The starting design is a nanobody modelled against the guanine nucleotide exchange domain of a Dictyostelium translation elongation factor EF1B beta/delta subunit.

Target: MTGKISIVFRVSPLDEETDIKEVESKVRSITKEGLLWGDSKIEPVFGDIKLLKILAVIDSSVSVEDIEQEISDFDDLVQSVTCENMSLI

Starting design: QVQLVESGGGLVQAGGSLRLSCAASGSLSGANFEGWYRQAPGKQRELVAAILGSGMIGYADSVKGRFTLSRDNAKNTVYLQMNSLKPEDTAVYYCNVYKGREYWGQGTQVTVSS

In silico complex, binder last:
Amino acid sequence: MTGKISIVFRVSPLDEETDIKEVESKVRSITKEGLLWGDSKIEPVFGDIKLLKILAVIDSSVSVEDIEQEISDFDDLVQSVTCENMSLI
Amino acid sequence: QVQLVESGGGLVQAGGSLRLSCAASGSLSGANFEGWYRQAPGKQRELVAAILGSGMIGYADSVKGRFTLSRDNAKNTVYLQMNSLKPEDTAVYYCNVYKGREYWGQGTQVTVSS
């Protein structure tokens, strides 16, 4: 079946001492059939705190809630995760 | 097994509105994906609007601002409100759900006259 979904995951690190590149590496380590990781950006927020925005392309079989849970379960690296910028492609 | 039945299609003048319904024979709770595709004659089927299991809703650029997707969980029904219809919206509209496997309705014709 055709139809793909583009989503951006917004991942906040545990604290300002957290290496945001380690966060990205752990997020990219998540694999699921129908999930492709794309480009990412590291953006400053306040003070020394940075966040990760990373693109995912998924098909209809992929559960976004499951991905959010897996990201959130990196308890030593991740404070929070949200989804944004859903596009149908 | 879930069965999907679309309704609400028909003939409408450009600028008009229609509301499509997709009634499911079983619970849609826990579905990863619920959406509408459309297919015009001689064209490939395109994804128009979708609700993900997370509750996020997305639209194709061609329908943003004109179409609204909603769900009534009590009725196991997904609605597509189509406003400001254009002749280019003419197509067969198909309801599609992924819950453990993929389900399709038989489609409902929407025809927009100029």

Numbering runs sequentially along each chain, without an antibody scheme. The binder's Asn32 and Phe33 in CDR1 and Tyr98 in CDR3 meet the target loop spanning Ser60 to Ser63. In CDR2, Ala50, Leu52 and Met56 lie on the target's strands, covering Ile5, Cys83, Glu84, Met86 and Leu88 between them. Framework residues Arg45 and Leu47 reach the target's N-terminus.

None of these binders has been made or assayed, so every structure and binding effect is a prediction. Each variant is built on and compared with the best design so far, called the template.

With N32T in CDR1, predicted binding is stronger. The binder's Asn32 rests on target Ser63 and hydrogen-bonds to the backbone of Ser61. Threonine gives up that bond but keeps the Ser63 contact, while binder Leu52 gains a contact with target Val64. The compact side chain may let the loops settle more favorably. This variant becomes the template.

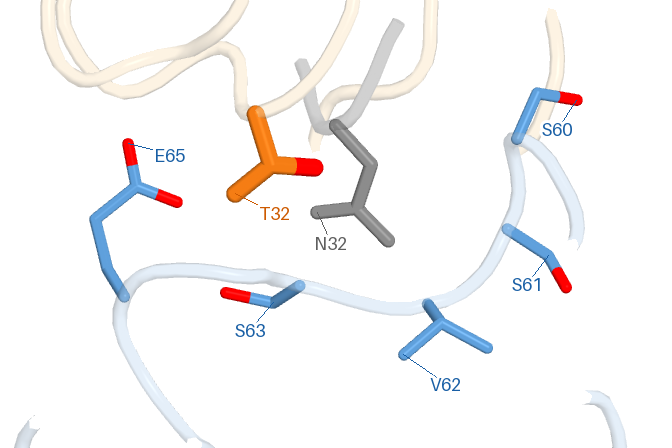
N32T is shown beside target Ser61 and Ser63, with the old side chain gray, the new one orange and target residues blue. Dashes in these pictures mark polar contacts in a single prediction; the discussion ignores those that don't recur across predictions.

F33L in CDR1 and L52N in CDR2 together give weaker predicted binding. In the template, Phe33 lies against target Ile5 and Ser60, and Leu52 against Val64 and Met86. One replacement shrinks a nonpolar side chain and the other introduces a polar amide. The variant has no reliable pose, and the two effects cannot be separated.

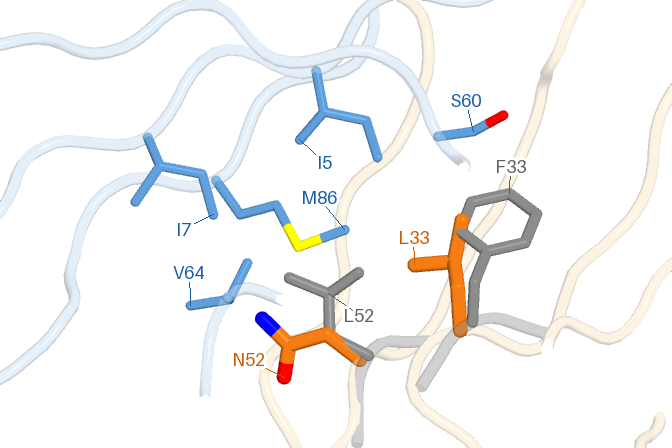
F33L and L52N are shown with target Ile5, Ser60, Val64 and Met86.

The T32K variant is predicted to bind far more weakly. Thr32 sits against target Ser63, whereas the lysine variant cannot be placed with confidence. A long, charged side chain may fit poorly so close to the loop, despite the acidic residues nearby. Threonine stays.

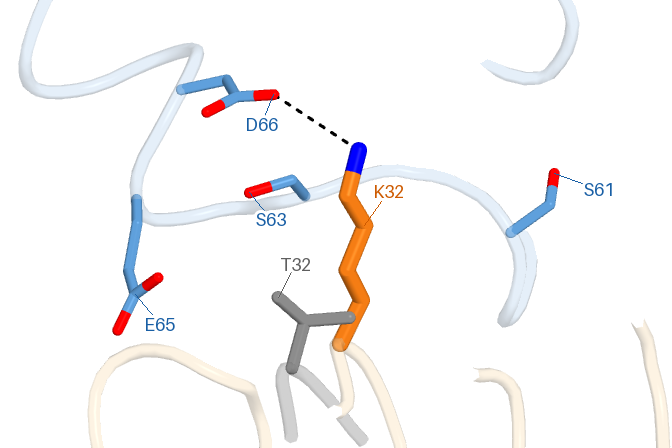
T32K is shown near target Ser61, Ser63, Glu65 and Asp66.

Combining M56F in CDR2 with Y98H in CDR3 makes predicted binding much weaker. The binder's flexible Met56 spreads over target Ile7, Cys83, Glu84 and Met86, while Tyr98 covers Ser60 and Ser61. A rigid phenyl ring may follow the strands less well, and histidine offers less surface than tyrosine. No dependable pose emerges, and either replacement could be responsible.

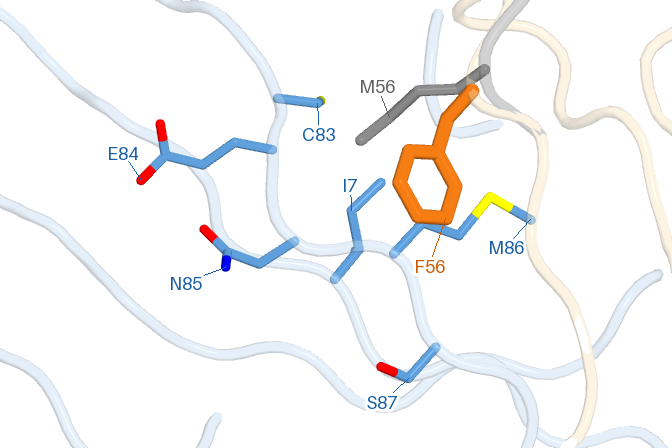
M56F is overlaid on the template's pose near target Ile7, Cys83, Glu84 and Met86.

For G58M in CDR2, predicted binding is much weaker. Gly58 only grazes target Met86 and Leu88, so a nonpolar side chain might seem a useful addition. Yet the variant's position on the target becomes uncertain, suggesting that there is too little room or that the binder's backbone needs glycine here.

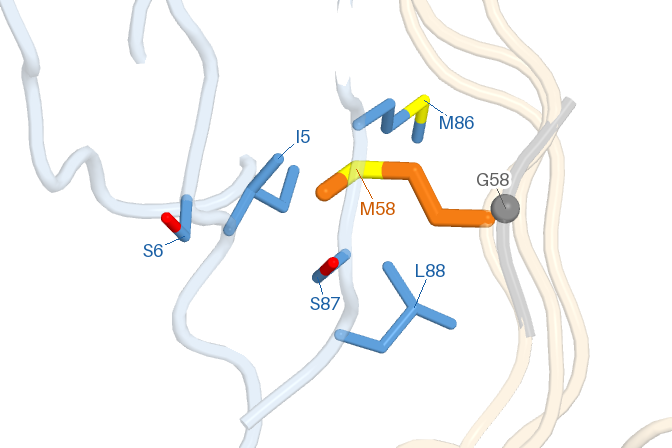
G58M is overlaid on the template's pose beside target Met86 and Leu88.

G53N in CDR2 yields a variant predicted to bind more tightly. Gly53 offers only a backbone hydrogen bond to target Glu65. Asparagine packs against Glu65 and hydrogen-bonds to Ser63 and to the backbone of Val64 and Glu65. These two residues begin a helix, where backbone NH groups lack their usual partners, so a side-chain oxygen probably suits the site.

Elsewhere, binder Thr32 gains a bond to the target's Ser60 backbone and a contact with Val62, and Leu52 reaches Ile5. Binder Arg45, Leu47 and Ala50 lose contacts with target Thr2, Gly3 and Leu88, respectively. Asn53 joins Thr32 in the template.

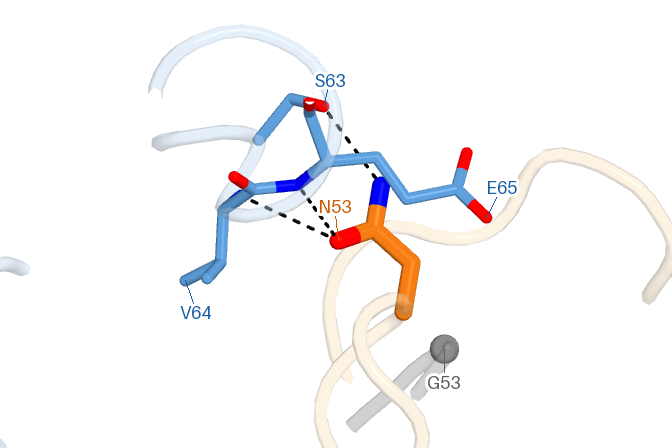
G53N is shown with target Ser63, Val64 and Glu65.

On its own, F33L makes predicted binding weaker. The binder's phenylalanine spans target Ile5 and Ser60, but leucine reaches only Ser60. The broader aromatic ring appears to fill this space better, and Phe33 is retained.

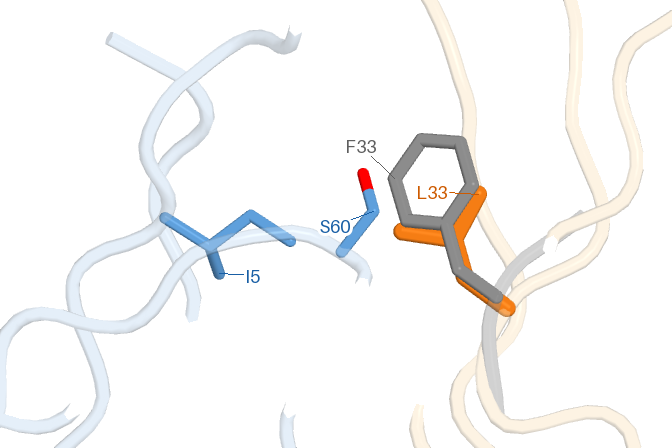
F33L is shown with target Ile5 and Ser60.

A variant carrying F33Y and the CDR2 replacement I57V is predicted to bind far more weakly. Tyrosine adds a hydroxyl to the ring that meets target Ile5 and Ser60, while valine shortens a side chain that only brushes Met86. An awkwardly buried hydroxyl is one possible cause, but with two replacements and no reliable pose the question stays open.

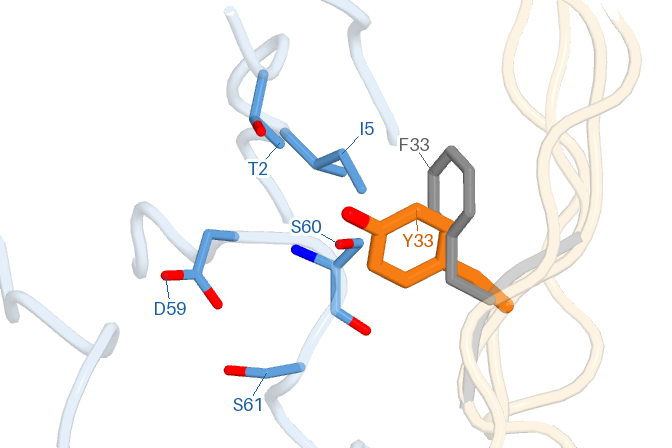
F33Y is overlaid on the template's pose near target Ile5 and Ser60.

When L52N is made alone, predicted binding is much weaker. Leu52 lies on target Ile5 and Met86, and the asparagine variant finds no convincing placement. In this template, the amide apparently cannot make up for the nonpolar packing that leucine provides.

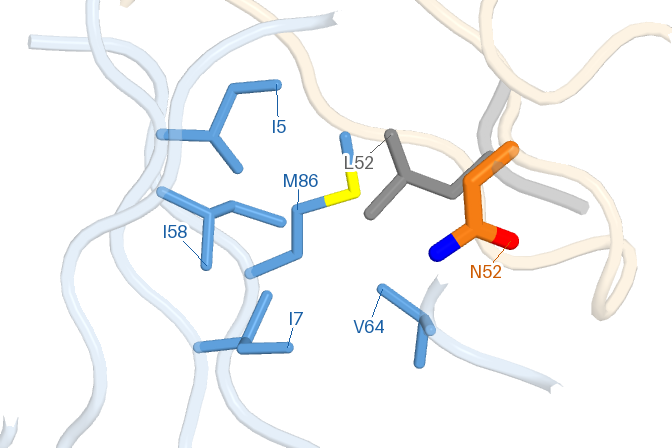
L52N is overlaid on the template's pose among target Ile5, Ile7, Val64 and Met86.

T32I together with S54D in CDR2 gives much weaker predicted binding. Thr32 bonds to the target's Ser60 backbone and nestles against Ser61 to Ser63, while Ser54 touches Val64. Isoleucine has no hydroxyl to offer, and aspartate would bring negative charge toward target Glu68. Either could be costly, though the uncertain pose confirms neither.

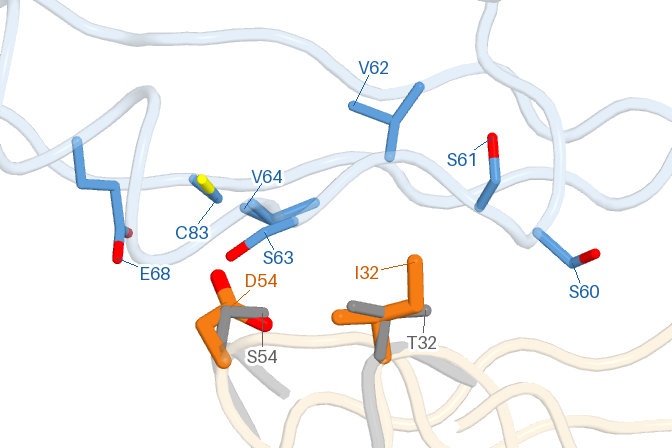
T32I and S54D are overlaid on the template's pose near target Ser60 to Val64 and Glu68.

The variant with T32N and N53S is predicted to bind far more weakly. Asn32 bonds to the backbone of target Ser61 instead of Ser60 and keeps the same packing partners. Ser53 preserves the bonds to Ser63, Val64 and Glu65 but stops packing against Glu65, while binder Leu52 gains a contact with Val64. These modest shifts do not readily explain so large a loss.

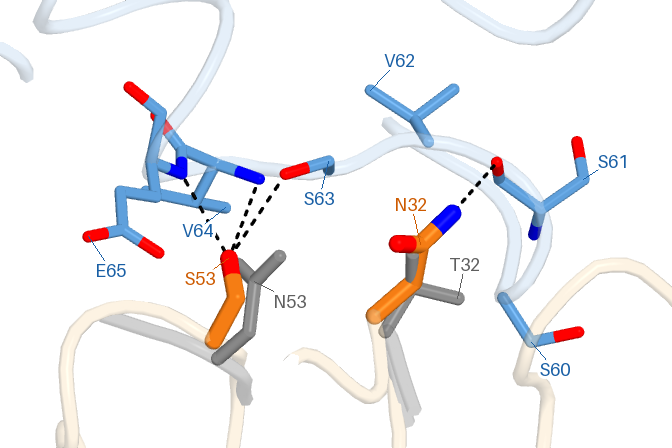
T32N and N53S are shown along target Ser60 to Glu65.

With Y98Q in CDR3, predicted binding is much weaker. The tyrosine ring covers target Ser60 and Ser61, and the glutamine variant has no dependable pose. Its flexible side chain may lose the ring's packing without placing its amide where it can bond. The template keeps Tyr98.

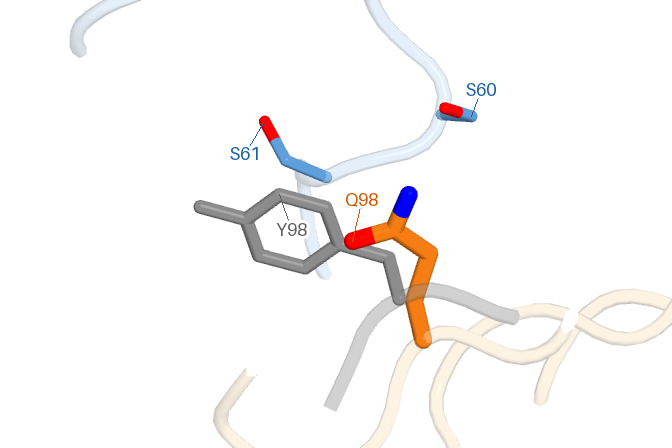
Y98Q is shown beside target Ser60 and Ser61.

Y59F in CDR2 leaves predicted binding essentially unchanged. Both rings make only glancing contact with target Leu88, so the hydroxyl seems to contribute little. The replacement is not carried forward.

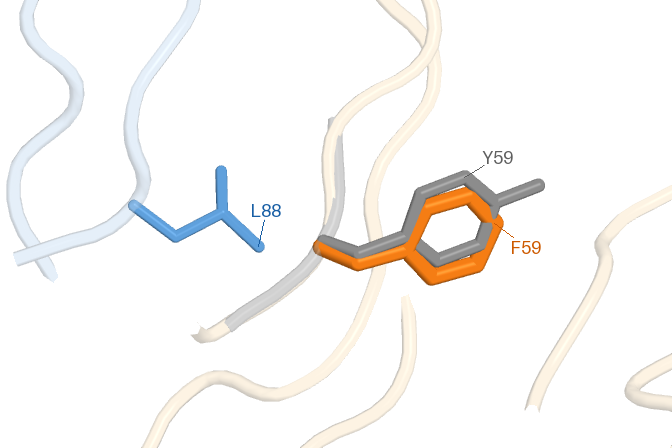
Y59F is shown near target Leu88.

Introducing A50W in CDR2 makes predicted binding far weaker. Ala50 lies just at the edge of contact with target Met86 and Leu88, and the tryptophan variant cannot be positioned reliably. As at binder position 58, light contact need not mean spare room, and the bulky indole probably crowds the strand.

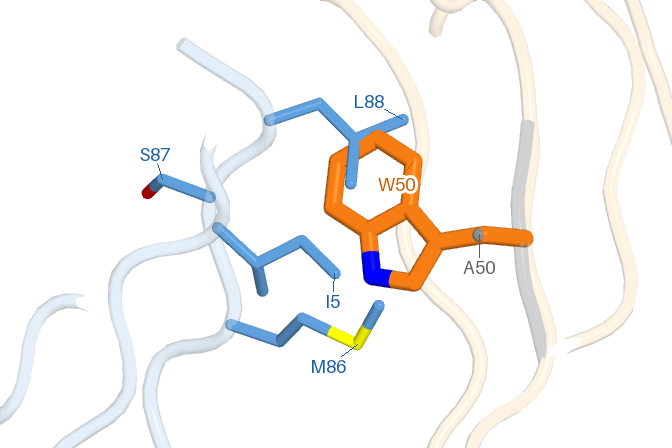
A50W is overlaid on the template's pose beside target Met86 and Leu88.

The pair N53D and Y98N is predicted to bind more tightly. Asp53 keeps the bonds to target Ser63 and the Val64 and Glu65 backbone, and adds packing against Ser63. A carboxylate generally suits the partial positive charge at the start of a helix, which may offset its closeness to the negative Glu65.

Asn98 still touches target Ser60 and Ser61 and now hydrogen-bonds to Ser60. Being shorter than glutamine, it may position its amide better. Neither replacement can be credited alone, and both enter the template.

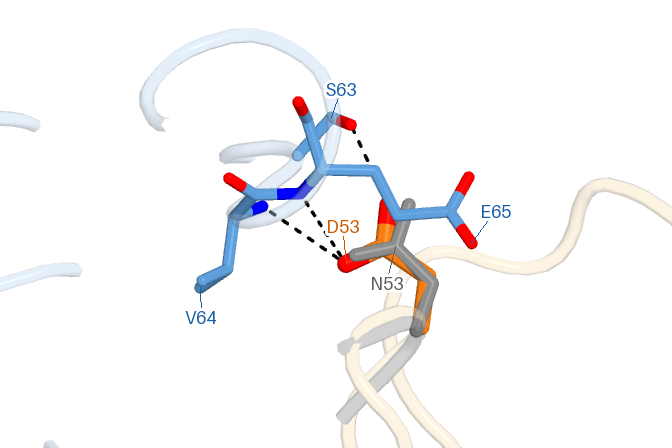
N53D is shown with target Ser63, Val64 and Glu65.

With L52N and S54R together, predicted binding is stronger. Ser54 touches only target Val64, whereas arginine extends along Val64, Glu65 and Glu68 and forms a salt bridge with Glu68. Asn52 gives up leucine's contacts with Ile5 and Ile7, keeps Met86 and adds Val64. Binder Met56 picks up target Ile7 and Asn85, and framework Tyr37 shifts from Thr2 to Gly3.

Because L52N alone was unfavorable, the arginine is a plausible source of the gain. However, it is never tried alone, and the template has changed in the meantime. Both replacements are kept.

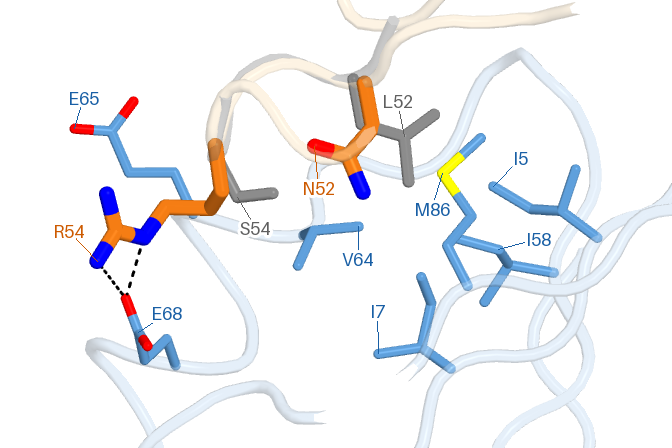
L52N and S54R are shown with target Ile5, Ile7, Val64, Glu65, Glu68 and Met86.

Repeating Y59F on this template makes no appreciable difference to predicted binding. Either ring again just skims target Leu88, consistent with a position at the margin of the interface. Tyr59 remains.

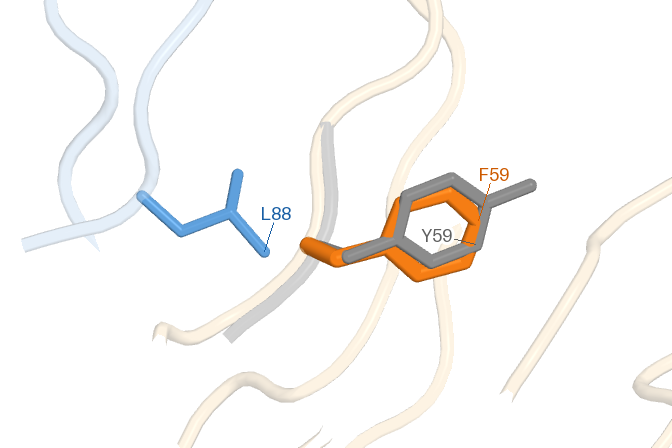
Y59F is shown beside target Leu88.

A50G combined with D53N is predicted to bind more weakly. Glycine, like alanine, hardly contacts target Met86 and Leu88. Asn53 keeps the hydrogen bonds at the helix and removes the like-charge pairing with Glu65, but loses packing against Ser63 and Glu65. Binder Tyr37 also loses its contact with target Gly3, and CDR3 Glu102 its bond to Ser60. The result fits a preference for aspartate, though the added flexibility of glycine could equally matter. Neither replacement is kept.

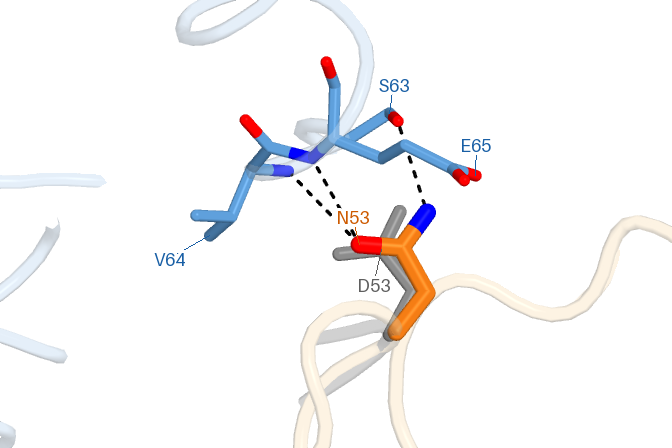
D53N is shown with target Ser63, Val64 and Glu65.

The best design therefore carries N32T, L52N, G53D, S54R and Y98N. Its interface is modelled with confidence, and it is predicted to bind far more tightly than the starting design.

Final design: QVQLVESGGGLVQAGGSLRLSCAASGSLSGATFEGWYRQAPGKQRELVAAINDRGMIGYADSVKGRFTLSRDNAKNTVYLQMNSLKPEDTAVYYCNVNKGREYWGQGTQVTVSS

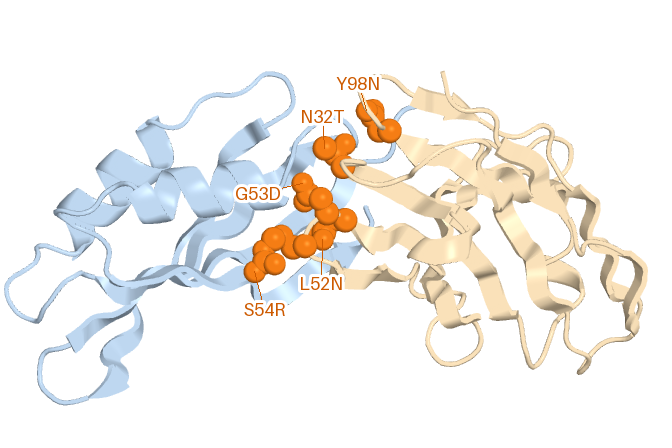
The final complex is shown with the target pale blue, the binder pale orange and the side chains that differ from the start as orange spheres.

The predictions favor a binder that grips the target's Ser60 to Ser63 loop and the adjoining helix with well-placed polar groups. At the loop, that means a compact threonine at binder position 32, with Asn98 and Glu102 bonding to target Ser60 and phenylalanine preferred at 33. At the helix, it means a short hydrogen-bond acceptor at 53, aspartate in the best design, and a long, positive arginine at 54 reaching target Glu68.

Over the strands, the favored design keeps flexible, nonpolar Met56 against target Ile7, Cys83 and Met86, and Leu47 against Leu88. Position 52 works with leucine, while asparagine is favored only in the company of Asp53, Arg54 and Asn98. Position 59 accepts tyrosine or phenylalanine.

The predictions argue against large side chains at binder positions 50 and 58, lysine at 32, leucine at 33 and glutamine at 98. Isoleucine at 32, tyrosine at 33, aspartate at 54, phenylalanine at 56 and histidine at 98 also call for caution, although each appears only alongside another replacement.